User: What is the target, and where does the binder sit?

Advisor: It is LexA, the SOS-response repressor, from Plesiocystis pacifica. The site is mostly helical and rich in charged side chains. All structures and outcomes here are computed predictions, plausible but unconfirmed by measurement.

User: The target sequence is: MNAMDQLKQCRPLTARQARVLELIQVMTTERGYPPTRRELRDRLGLKSTTSVQEYLKALQAKGRIQLDAKVGRGIRIMGLLYLEK

The starting antibody Fv is: VH: DVQLQESGPSLVKPSQTLSLTCSVTGDSITIGYLSWIRKFPGNRLEYMGYVFLSGFAYYNPSLKSRISITRDTSKNQYYLDLNSVTTEDTATYYCANQSFNYWGQGTLVTVSA VL: DIVLTQSPATLSVTPGNSVSLSCRASQSVSRYLHWYQQKSHESPRLLIKFANQLASGIPSRFSGSGSGTDFTLSINSVETEDFGMYFCQQSHRDPFTFGGGTKLEIK

This is the structural model for those sequences.
């Protein structure tokens, strides 16, 4: 599967999903490693990590992140389609 | 390098809206979100909130009913609106980038009758 | 909100001596604690990020330590340019919060 086919498989994000992805990217850049679900919950102001997990599953299903259940900081951003300037 | 510059009025009357602009210049944009911070007389700093490039904003709950942070990506400008000000909102207002290694010079806003 | 308590409020030191500034958090902030210097009429200047990482362009006489709730900024051999205000700040939970500051002044 070439890179063009992979991009076509990435469905668009909802506004809320895009915000979560942006925050994951920012927290990873600031800290040098991805946030835990609890850290993300706290930064997002959510009441439970269940809500965080729903966002993460949606982002993975849409090809934006990969989750590794064996690692406490197992969020890996698969790449961004926007231009950084 | 990136430069940030706050601008707006230096004097606002009580009950009015305080409106400030942060202009971002430079050939390398590293801002994931832009923050507003204010420093009260007596050296107390308060984090007011931030806005992502997407337009989503977070506000300090202490200000949530009065604050709006927005941006115009075509102008590289970020805006702070604080409604219904009182003399307790007198402070120096700063904008800063995501990593806080670039700050504007700050602008003193006095709220006085 | 996470409260950061800085002590002492004022610290007088003769140039050449070393000092330590304390920041204590009301609950754990892990290592997400940062230190800033602010001189009169200037913007804050990032000194230390993530408890112990020296920010770009900051002299090595500055160092940070701690995790969880107790953090220390150390200045080895204070220079006259180091006098001013020092603030800690946490980025573990929104809203970010700042300490009340420590004024470093000449003895």
């Amino acid at each position: 599967m070439n890179a063009m086919d992979q991009l076509k498989q990435c469905r668009p994000l909802t506004a809320r999903q895009a915000r979560v992805l942006e925050l994951i990217q920012v927290m990873t850049t600031e800290r040098g490693y991805p946030p835990t679900r609890r850290e993300l919950r706290d930064r997002l102001g959510l009441k439970s990590t269940t809500s965080v997990q729903e966002y993460l599953k949606a982002l993975q299903a849409k090809g934006r992140i990969q989750l590794d259940a064996k690692v406490g900081r197992g969020i890996r951003i698969m790449g961004l389609l926007y231009l950084e300037k | 390098d990136v430069q940030l510059q706050e601008s707006g009025p230096s004097l606002v009357k009580p009950s009015q809206t305080l409106s400030l602009t942060c202009s971002v210049t430079g050939d390398s944009i590293t801002i994931g979100y832009l923050s507003w911070i204010r420093k009260f007389p007596g050296n107390r700093l308060e984090y007011m909130g931030y806005v992502f490039l997407s337009g989503f904003a977070y506000y300090n709950p202490s200000l949530k009913s009065r604050i709006s942070i927005t941006r115009d990506t075509s102008k590289n400008q970020y805006y702070l609106d604080l409604n219904s000000v009182t003399t307790e909102d007198t402070a120096t207002y700063y904008c800063a980038n995501q990593s806080f290694n670039y700050w504007g010079q700050g602008t003193l806003v006095t709220v006085s009758a | 909100d996470i409260v950061l308590t800085q002590s002492p409020a004022t610290l007088s030191v003769t140039p050449g001596n070393s000092v330590s500034l304390s920041c204590r958090a009301s609950q754990s902030v892990s290592r997400y604690l940062h230190w800033y210097q602010q001189k009169s009429h200037e913007s804050p200047r990032l000194l230390i990020k993530f408890a112990n990482q020296l920010a770009s362009g900051i002299p090595s006489r500055f160092s940070g330590s701690g995790s969880g709730t107790d953090f220390t900024l150390s200045i080895n051999s204070v220079e006259t340019e180091d006098f001013g205000m020092y603030f800690c700040q946490q980025s573990h939970r929104d809203p970010f919060t700042f300490g009340g500051g420590t004024k470093l002044e000449i003895k």

How are residues identified?

Advisor: HC and LC mark the binder's heavy and light chains, each numbered sequentially. Residues without either label belong to the target.

User: HC Tyr50 grazes Leu23 and Arg43, and HC Ser54 hydrogen-bonds to Glu22. Do HC Tyr50Arg and HC Ser54Met make a better binder?

Advisor: No, a far worse one is predicted, with no reliable pose. Methionine cannot replace the hydroxyl's bond, and the new arginine may repel Arg43.

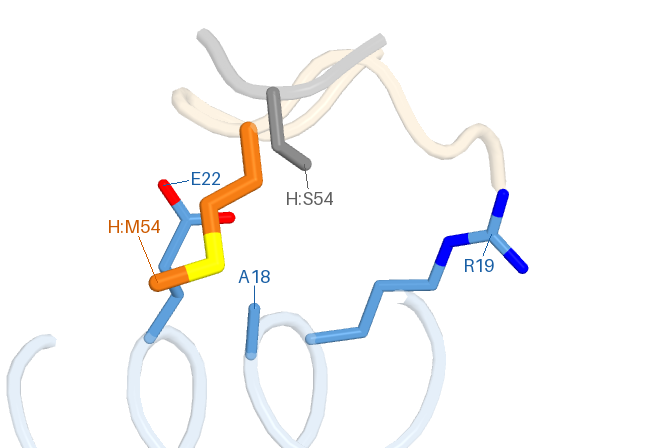
HC Ser54Met overlaid on the earlier pose near Arg19 and Glu22, with the old side chain gray, the new one orange and target residues blue. The close-ups each come from a single predicted structure, whose polar contacts are dashed; only those that persist from model to model count as bonds in the text.

User: HC Phe52 packs against Glu22, Leu23 and Val26, and LC Phe50 against Glu30 and Arg31. Is binding tighter or looser with HC Phe52Met and LC Phe50Asn?

Advisor: Neither; predicted binding is similar, so the starting design stays. Methionine keeps Glu22 and Leu23, asparagine only brushes Glu30, and the HC Ser54 backbone gains a bond to Glu22. Neither ring seems essential here.

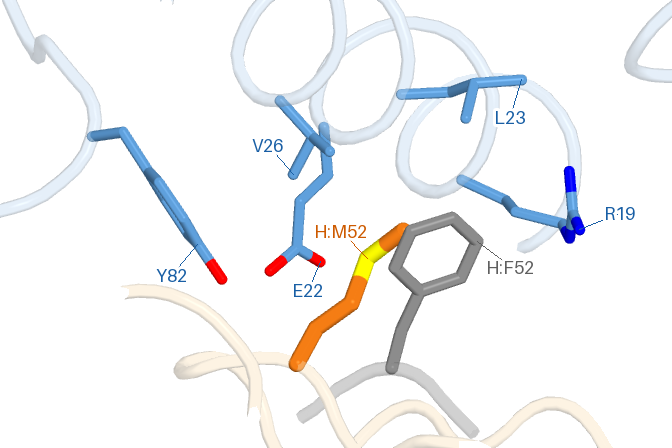
HC Phe52Met near Glu22, Leu23 and Val26.

User: HC Gln98 rests on Val26 and Glu30, and LC Arg93 forms a salt bridge with Asp42. How do HC Gln98Ser and LC Arg93Trp affect binding?

Advisor: Very positively, in the prediction, and both carry forward into the best design so far. Tryptophan packs on Asp42, while serine skims Thr29 and Glu30. The pose shifts, bringing HC Tyr33 against Glu30 and HC Tyr50 against Val26, and moving HC Phe52 from Glu22 to Gln25. Broader packing may outweigh the lost salt bridge, though neither mutation can be credited alone.

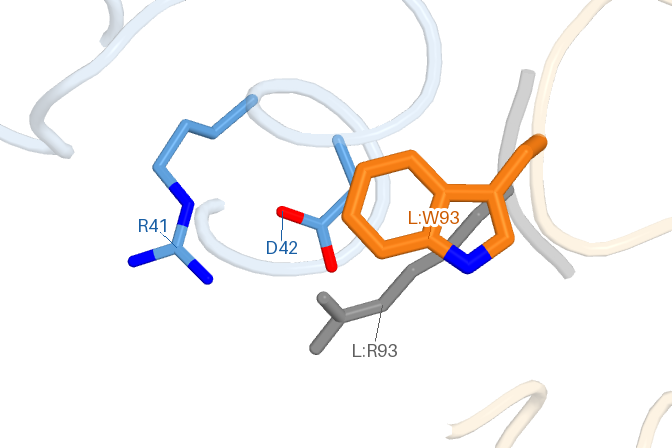
LC Arg93Trp near Arg41 and Asp42.

User: HC Leu53 touches Leu83, and LC Trp93 covers Asp42. Will HC Leu53Pro with LC Trp93Arg bind worse?

Advisor: Yes, far worse, by prediction. Proline makes no lasting contact, and as the pose moves, arginine bonds to the Asp42 backbone without restoring the salt bridge. Either the lost ring or a constrained HC loop could be responsible.

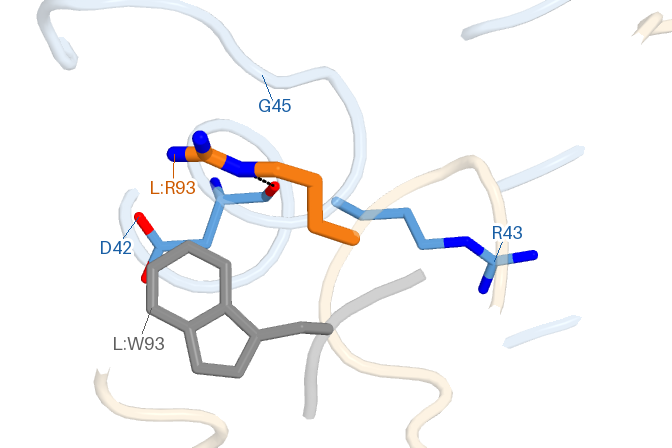
LC Trp93Arg near Asp42, Arg43 and Gly45.

User: HC Phe56 lies against Arg19, Glu22 and Val26. Does HC Phe56Tyr help, with LC Trp93Asn at the Asp42 contact?

Advisor: No, the model favors it less. In a shifted pose, tyrosine meets Ala15 and hydrogen-bonds to Arg19 but leaves Glu22 and Val26. Asparagine still touches Asp42, though its smaller surface may replace tryptophan poorly.

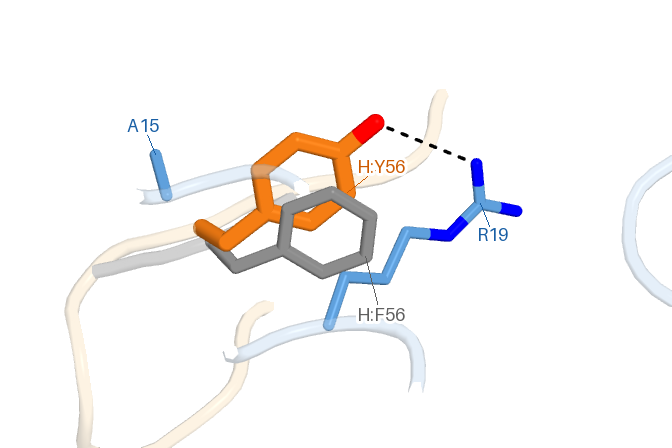
HC Phe56Tyr near Ala15 and Arg19, with the old binder laid onto the new pose.

User: LC Asp94 forms a salt bridge with Arg43, and LC Phe96 packs against that same arginine. Do LC Asp94Gly and LC Phe96Trp tighten or loosen binding?

Advisor: They are predicted to loosen it greatly, leaving no dependable pose. Glycine removes the countercharge, and tryptophan may crowd Arg43.

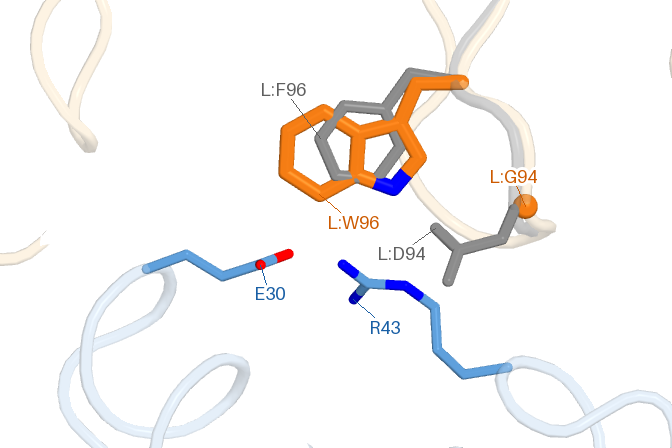
LC Asp94Gly and LC Phe96Trp overlaid on the earlier pose near Glu30 and Arg43.

User: LC Tyr32 packs on Arg31 and Glu39 and hydrogen-bonds to the target's Tyr33 and Glu39. What happens with LC Tyr32Phe, plus LC Phe96Tyr beside Arg43?

Advisor: Predicted binding falls sharply, and the placement becomes uncertain. One ring loses a bonding hydroxyl, while the other gains one that may not fit.

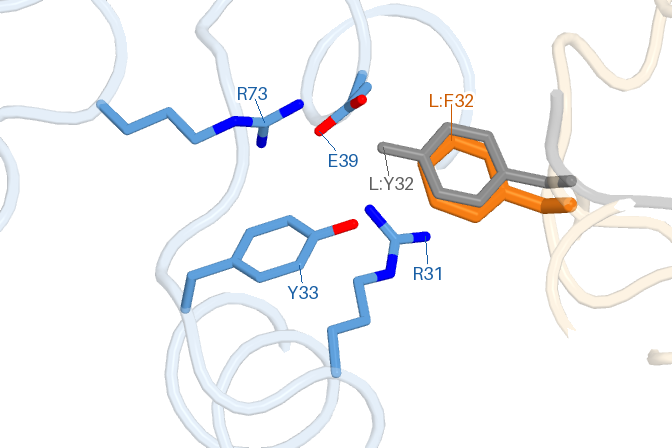
LC Tyr32Phe near the target's Arg31, Tyr33 and Glu39.

User: HC Leu53 contacts Leu83, and LC Phe50 now just grazes Arg31. Will HC Leu53Tyr with LC Phe50Leu bind worse?

Advisor: Yes, worse, according to the model. Tyrosine packs on Tyr82 instead, and leucine has no consistent contact. Leucine may suit the nonpolar Leu83 better, but these small changes explain little.

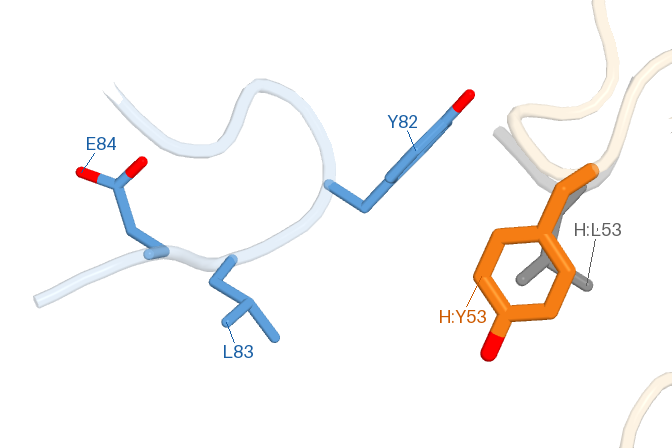
HC Leu53Tyr near Tyr82, Leu83 and Glu84.

User: Returning to the two residues holding Arg43, do LC Asp94Tyr and LC Phe96Tyr improve the binder?

Advisor: No, it is predicted to be far worse, without a trustworthy pose. As with glycine, position 94 loses its negative charge, which probably matters, although position 96 changes both times too.

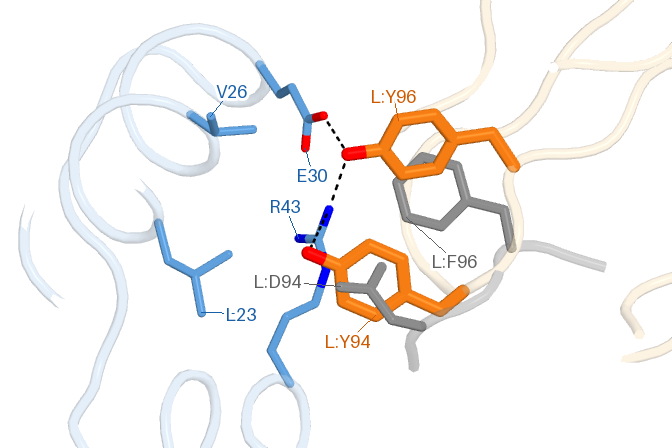
LC Asp94Tyr and LC Phe96Tyr near Val26, Glu30 and Arg43.

User: HC Phe52 now lies on Gln25, Val26 and Thr29. Is binding tighter or looser with HC Phe52Pro, plus LC Phe96Thr at Arg43?

Advisor: Much looser, in the model, which finds no convincing pose. Both replacements are short, so they probably fail to cover the target as the rings do, and proline may also distort its loop.

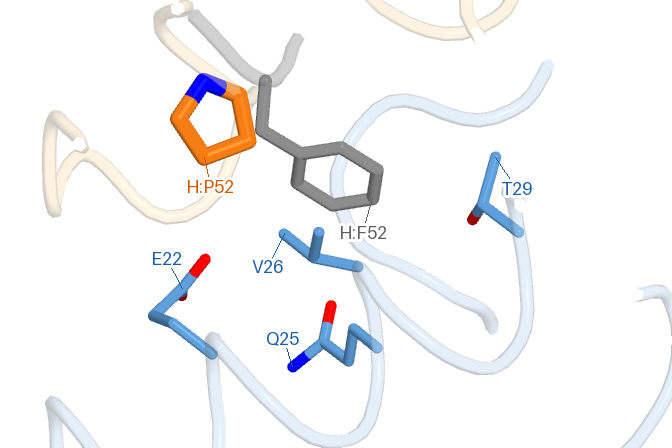
HC Phe52Pro overlaid on the earlier pose near Gln25, Val26 and Thr29.

User: LC His92 packs on Glu39 and Asp42 and hydrogen-bonds to Asp42. How is binding affected by LC His92Arg, with HC Leu53Pro at the Leu83 contact?

Advisor: Very negatively, the prediction says, with no secure placement. Arginine suits acidic neighbors in charge but may be too long here. Proline is also suspect, having featured in an earlier large loss.

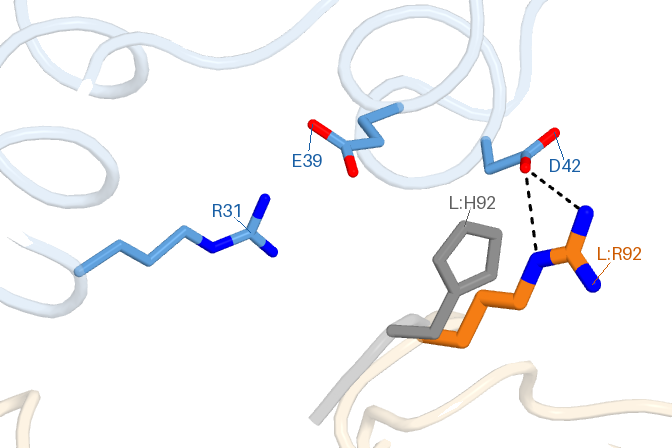
LC His92Arg near Arg31, Glu39 and Asp42.

User: HC Phe52 sits over Val26, and HC Ser54 bonds to Glu22. Will HC Phe52Arg with HC Ser54Thr bind worse?

Advisor: Yes, predicted binding is far worse and the pose unresolved. Unlike methionine, arginine brings charge to a partly nonpolar patch. Threonine keeps a hydroxyl, but its methyl may crowd Glu22.

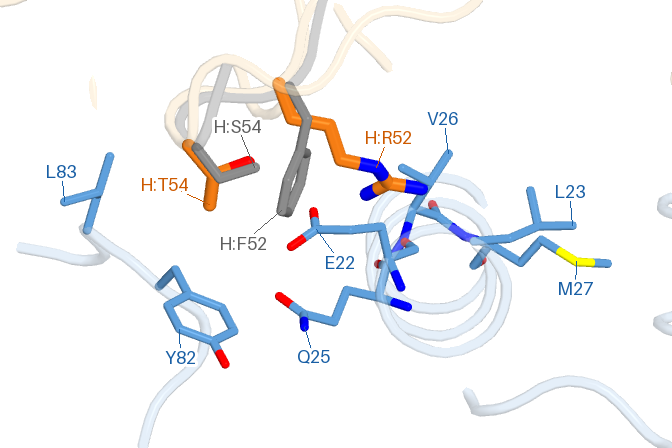
HC Phe52Arg and HC Ser54Thr overlaid on the earlier pose near Glu22, Leu23 and Val26.

User: Does HC Phe56Tyr, at the Arg19, Glu22 and Val26 contact, help when paired with LC Trp93Arg at Asp42?

Advisor: No, the computed result is worse. The pose moves, tyrosine keeps only Arg19, and arginine scarcely reaches Asp42. Both positions lose packing, which may explain the decline.

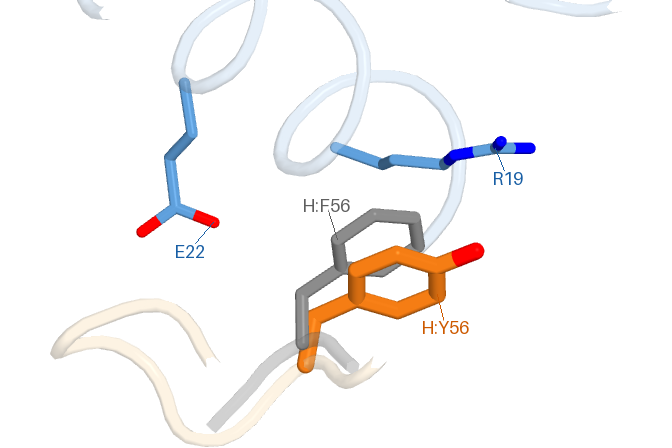
HC Phe56Tyr near Arg19 and Glu22, with the old binder laid onto the new pose.

User: Take HC Phe56Tyr again, with LC Tyr32Phe at the residue bonding to the target's Tyr33 and Glu39. Tighter or looser?

Advisor: Far looser, by prediction. In the altered pose, HC Tyr56 touches only Arg19, while LC Phe32 keeps its packing but loses both hydrogen bonds. The drop exceeds those in the other HC Phe56Tyr trials, hinting that the LC hydroxyl matters.

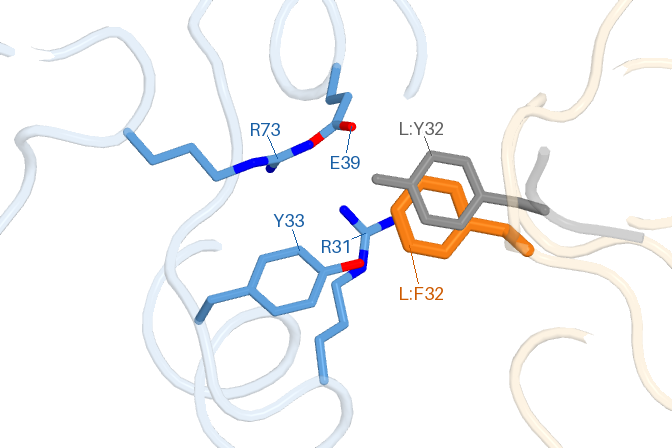
LC Tyr32Phe near the target's Tyr33, Glu39 and Arg73.

User: HC Ile29 lightly touches Lys85. How does HC Ile29Leu affect binding, alongside that same LC Tyr32Phe?

Advisor: Predicted binding drops steeply. Leucine packs on Lys85 and HC Ser98 gains a bond to Glu30, while HC Tyr33 loses its own. LC Phe32 again packs without hydrogen bonds. The missing hydroxyl is the likeliest common cause, though it is never tested alone.

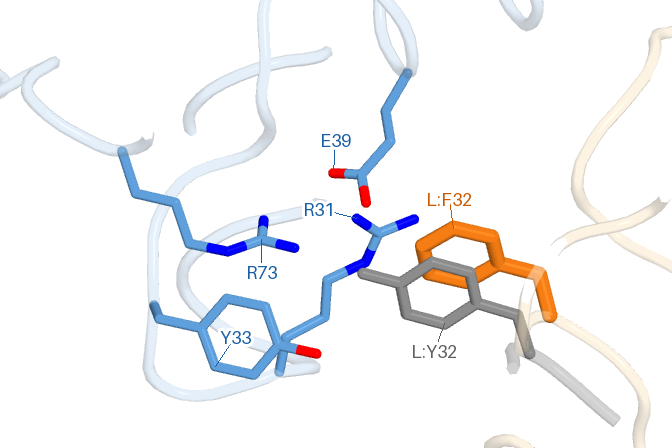
LC Tyr32Phe beside the target's Arg31, Tyr33 and Glu39.

User: LC His92 and LC Trp93 both contact Asp42, the histidine through a hydrogen bond. Will LC His92Leu with LC Trp93Asn bind worse?

Advisor: Yes, much worse in the model, with no credible pose. Leucine cannot hydrogen-bond and asparagine offers less surface, so the hold on Asp42 probably weakens at both positions.

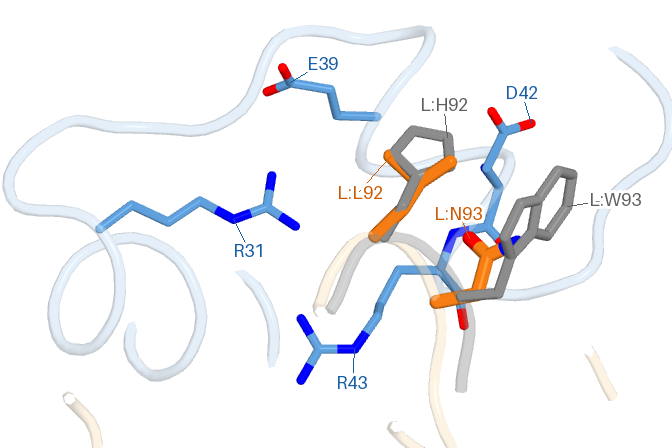
LC His92Leu and LC Trp93Asn overlaid on the earlier pose near Glu39 and Asp42.

User: Neither HC Phe100 nor LC Gln53 consistently touches the target. Do HC Phe100Leu and LC Gln53Thr make a better binder?

Advisor: Yes, a better one is predicted, and both join the best design so far. Neither new residue makes lasting contact, but the pose shifts. HC Tyr33 trades Glu30 for a bond to Arg43, HC Phe52 regains Glu22 and Leu23, and HC Tyr50 leaves Val26. Similar shifts accompany weaker variants, so the contacts don't explain the gain.

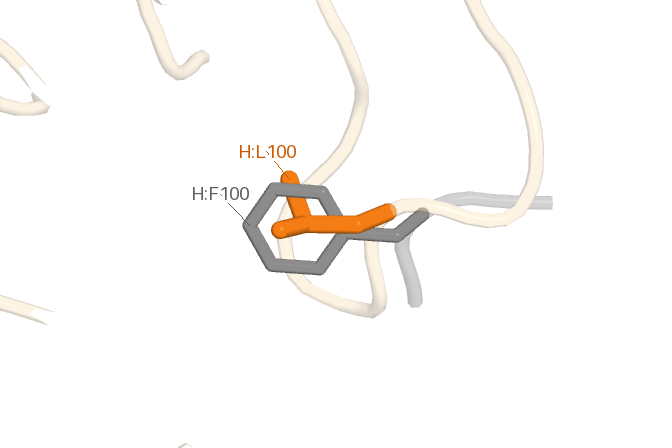
HC Phe100Leu, with the old binder laid onto the new pose and no target residue close enough to draw.

User: HC Ser98 now hydrogen-bonds to Glu30, and LC Tyr32 to the target's Arg31, Tyr33 and Glu39. Is binding tighter or looser with HC Ser98Arg and LC Tyr32Trp?

Advisor: Far looser, the model predicts, and the pose is in doubt. Both replacements are bulkier and remove a bonding hydroxyl, so crowding and lost bonds are plausible causes.

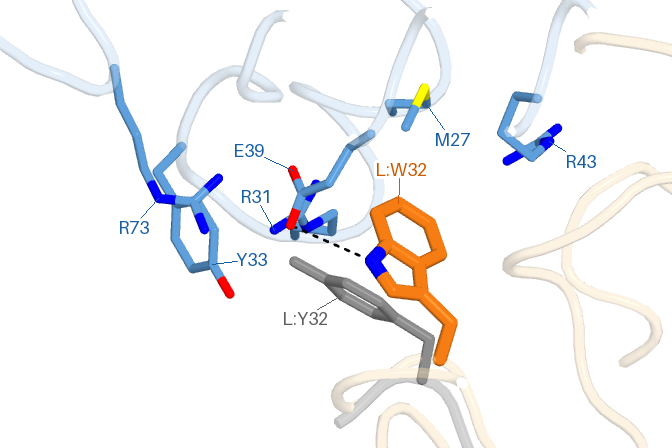
LC Tyr32Trp near the target's Arg31, Tyr33 and Glu39.

User: Which design is best overall?

Advisor: The one combining HC Gln98Ser, HC Phe100Leu, LC Gln53Thr and LC Arg93Trp. It is predicted to bind far better than the start, with a confidently modelled interface.

Its sequence is: VH: DVQLQESGPSLVKPSQTLSLTCSVTGDSITIGYLSWIRKFPGNRLEYMGYVFLSGFAYYNPSLKSRISITRDTSKNQYYLDLNSVTTEDTATYYCANSSLNYWGQGTLVTVSA VL: DIVLTQSPATLSVTPGNSVSLSCRASQSVSRYLHWYQQKSHESPRLLIKFANTLASGIPSRFSGSGSGTDFTLSINSVETEDFGMYFCQQSHWDPFTFGGGTKLEIK

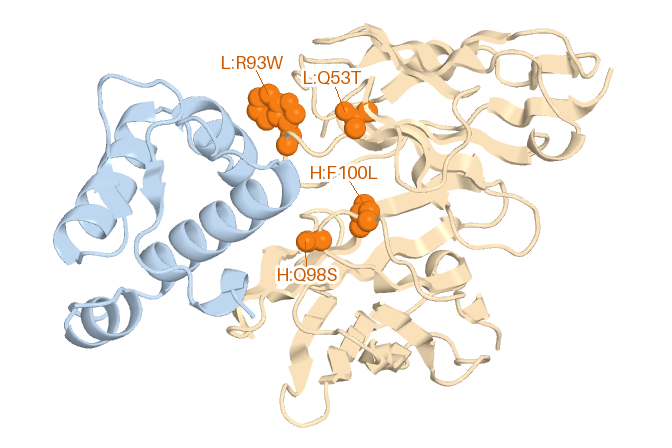
The final complex, with the target pale blue, the binder pale orange and side chains that differ from the start as orange spheres.

User: What does this target want from a binder?

Advisor: Mutations come in pairs, so individual preferences are inferred. On the light chain, the predictions favor tyrosine at LC 32, bonding to the target's Arg31, Tyr33 and Glu39. They also favor histidine at LC 92 and tryptophan at LC 93 against Asp42, with aspartate at LC 94 and phenylalanine at LC 96 holding Arg43.

On the heavy chain, they favor serines at HC 54 and HC 98 for Glu22 and Glu30, and phenylalanine at HC 56 against Arg19. HC 52 suits a sizeable nonpolar side chain over Glu22 and Leu23. HC Tyr33, never varied, links Val26 and Arg43.

The predictions argue against removing the LC Tyr32 hydroxyl, disturbing the pair around Arg43, or placing proline at HC 52 or HC 53. Every variant that introduces an arginine also fares worse, so nearby acidic residues alone are a poor reason to add one.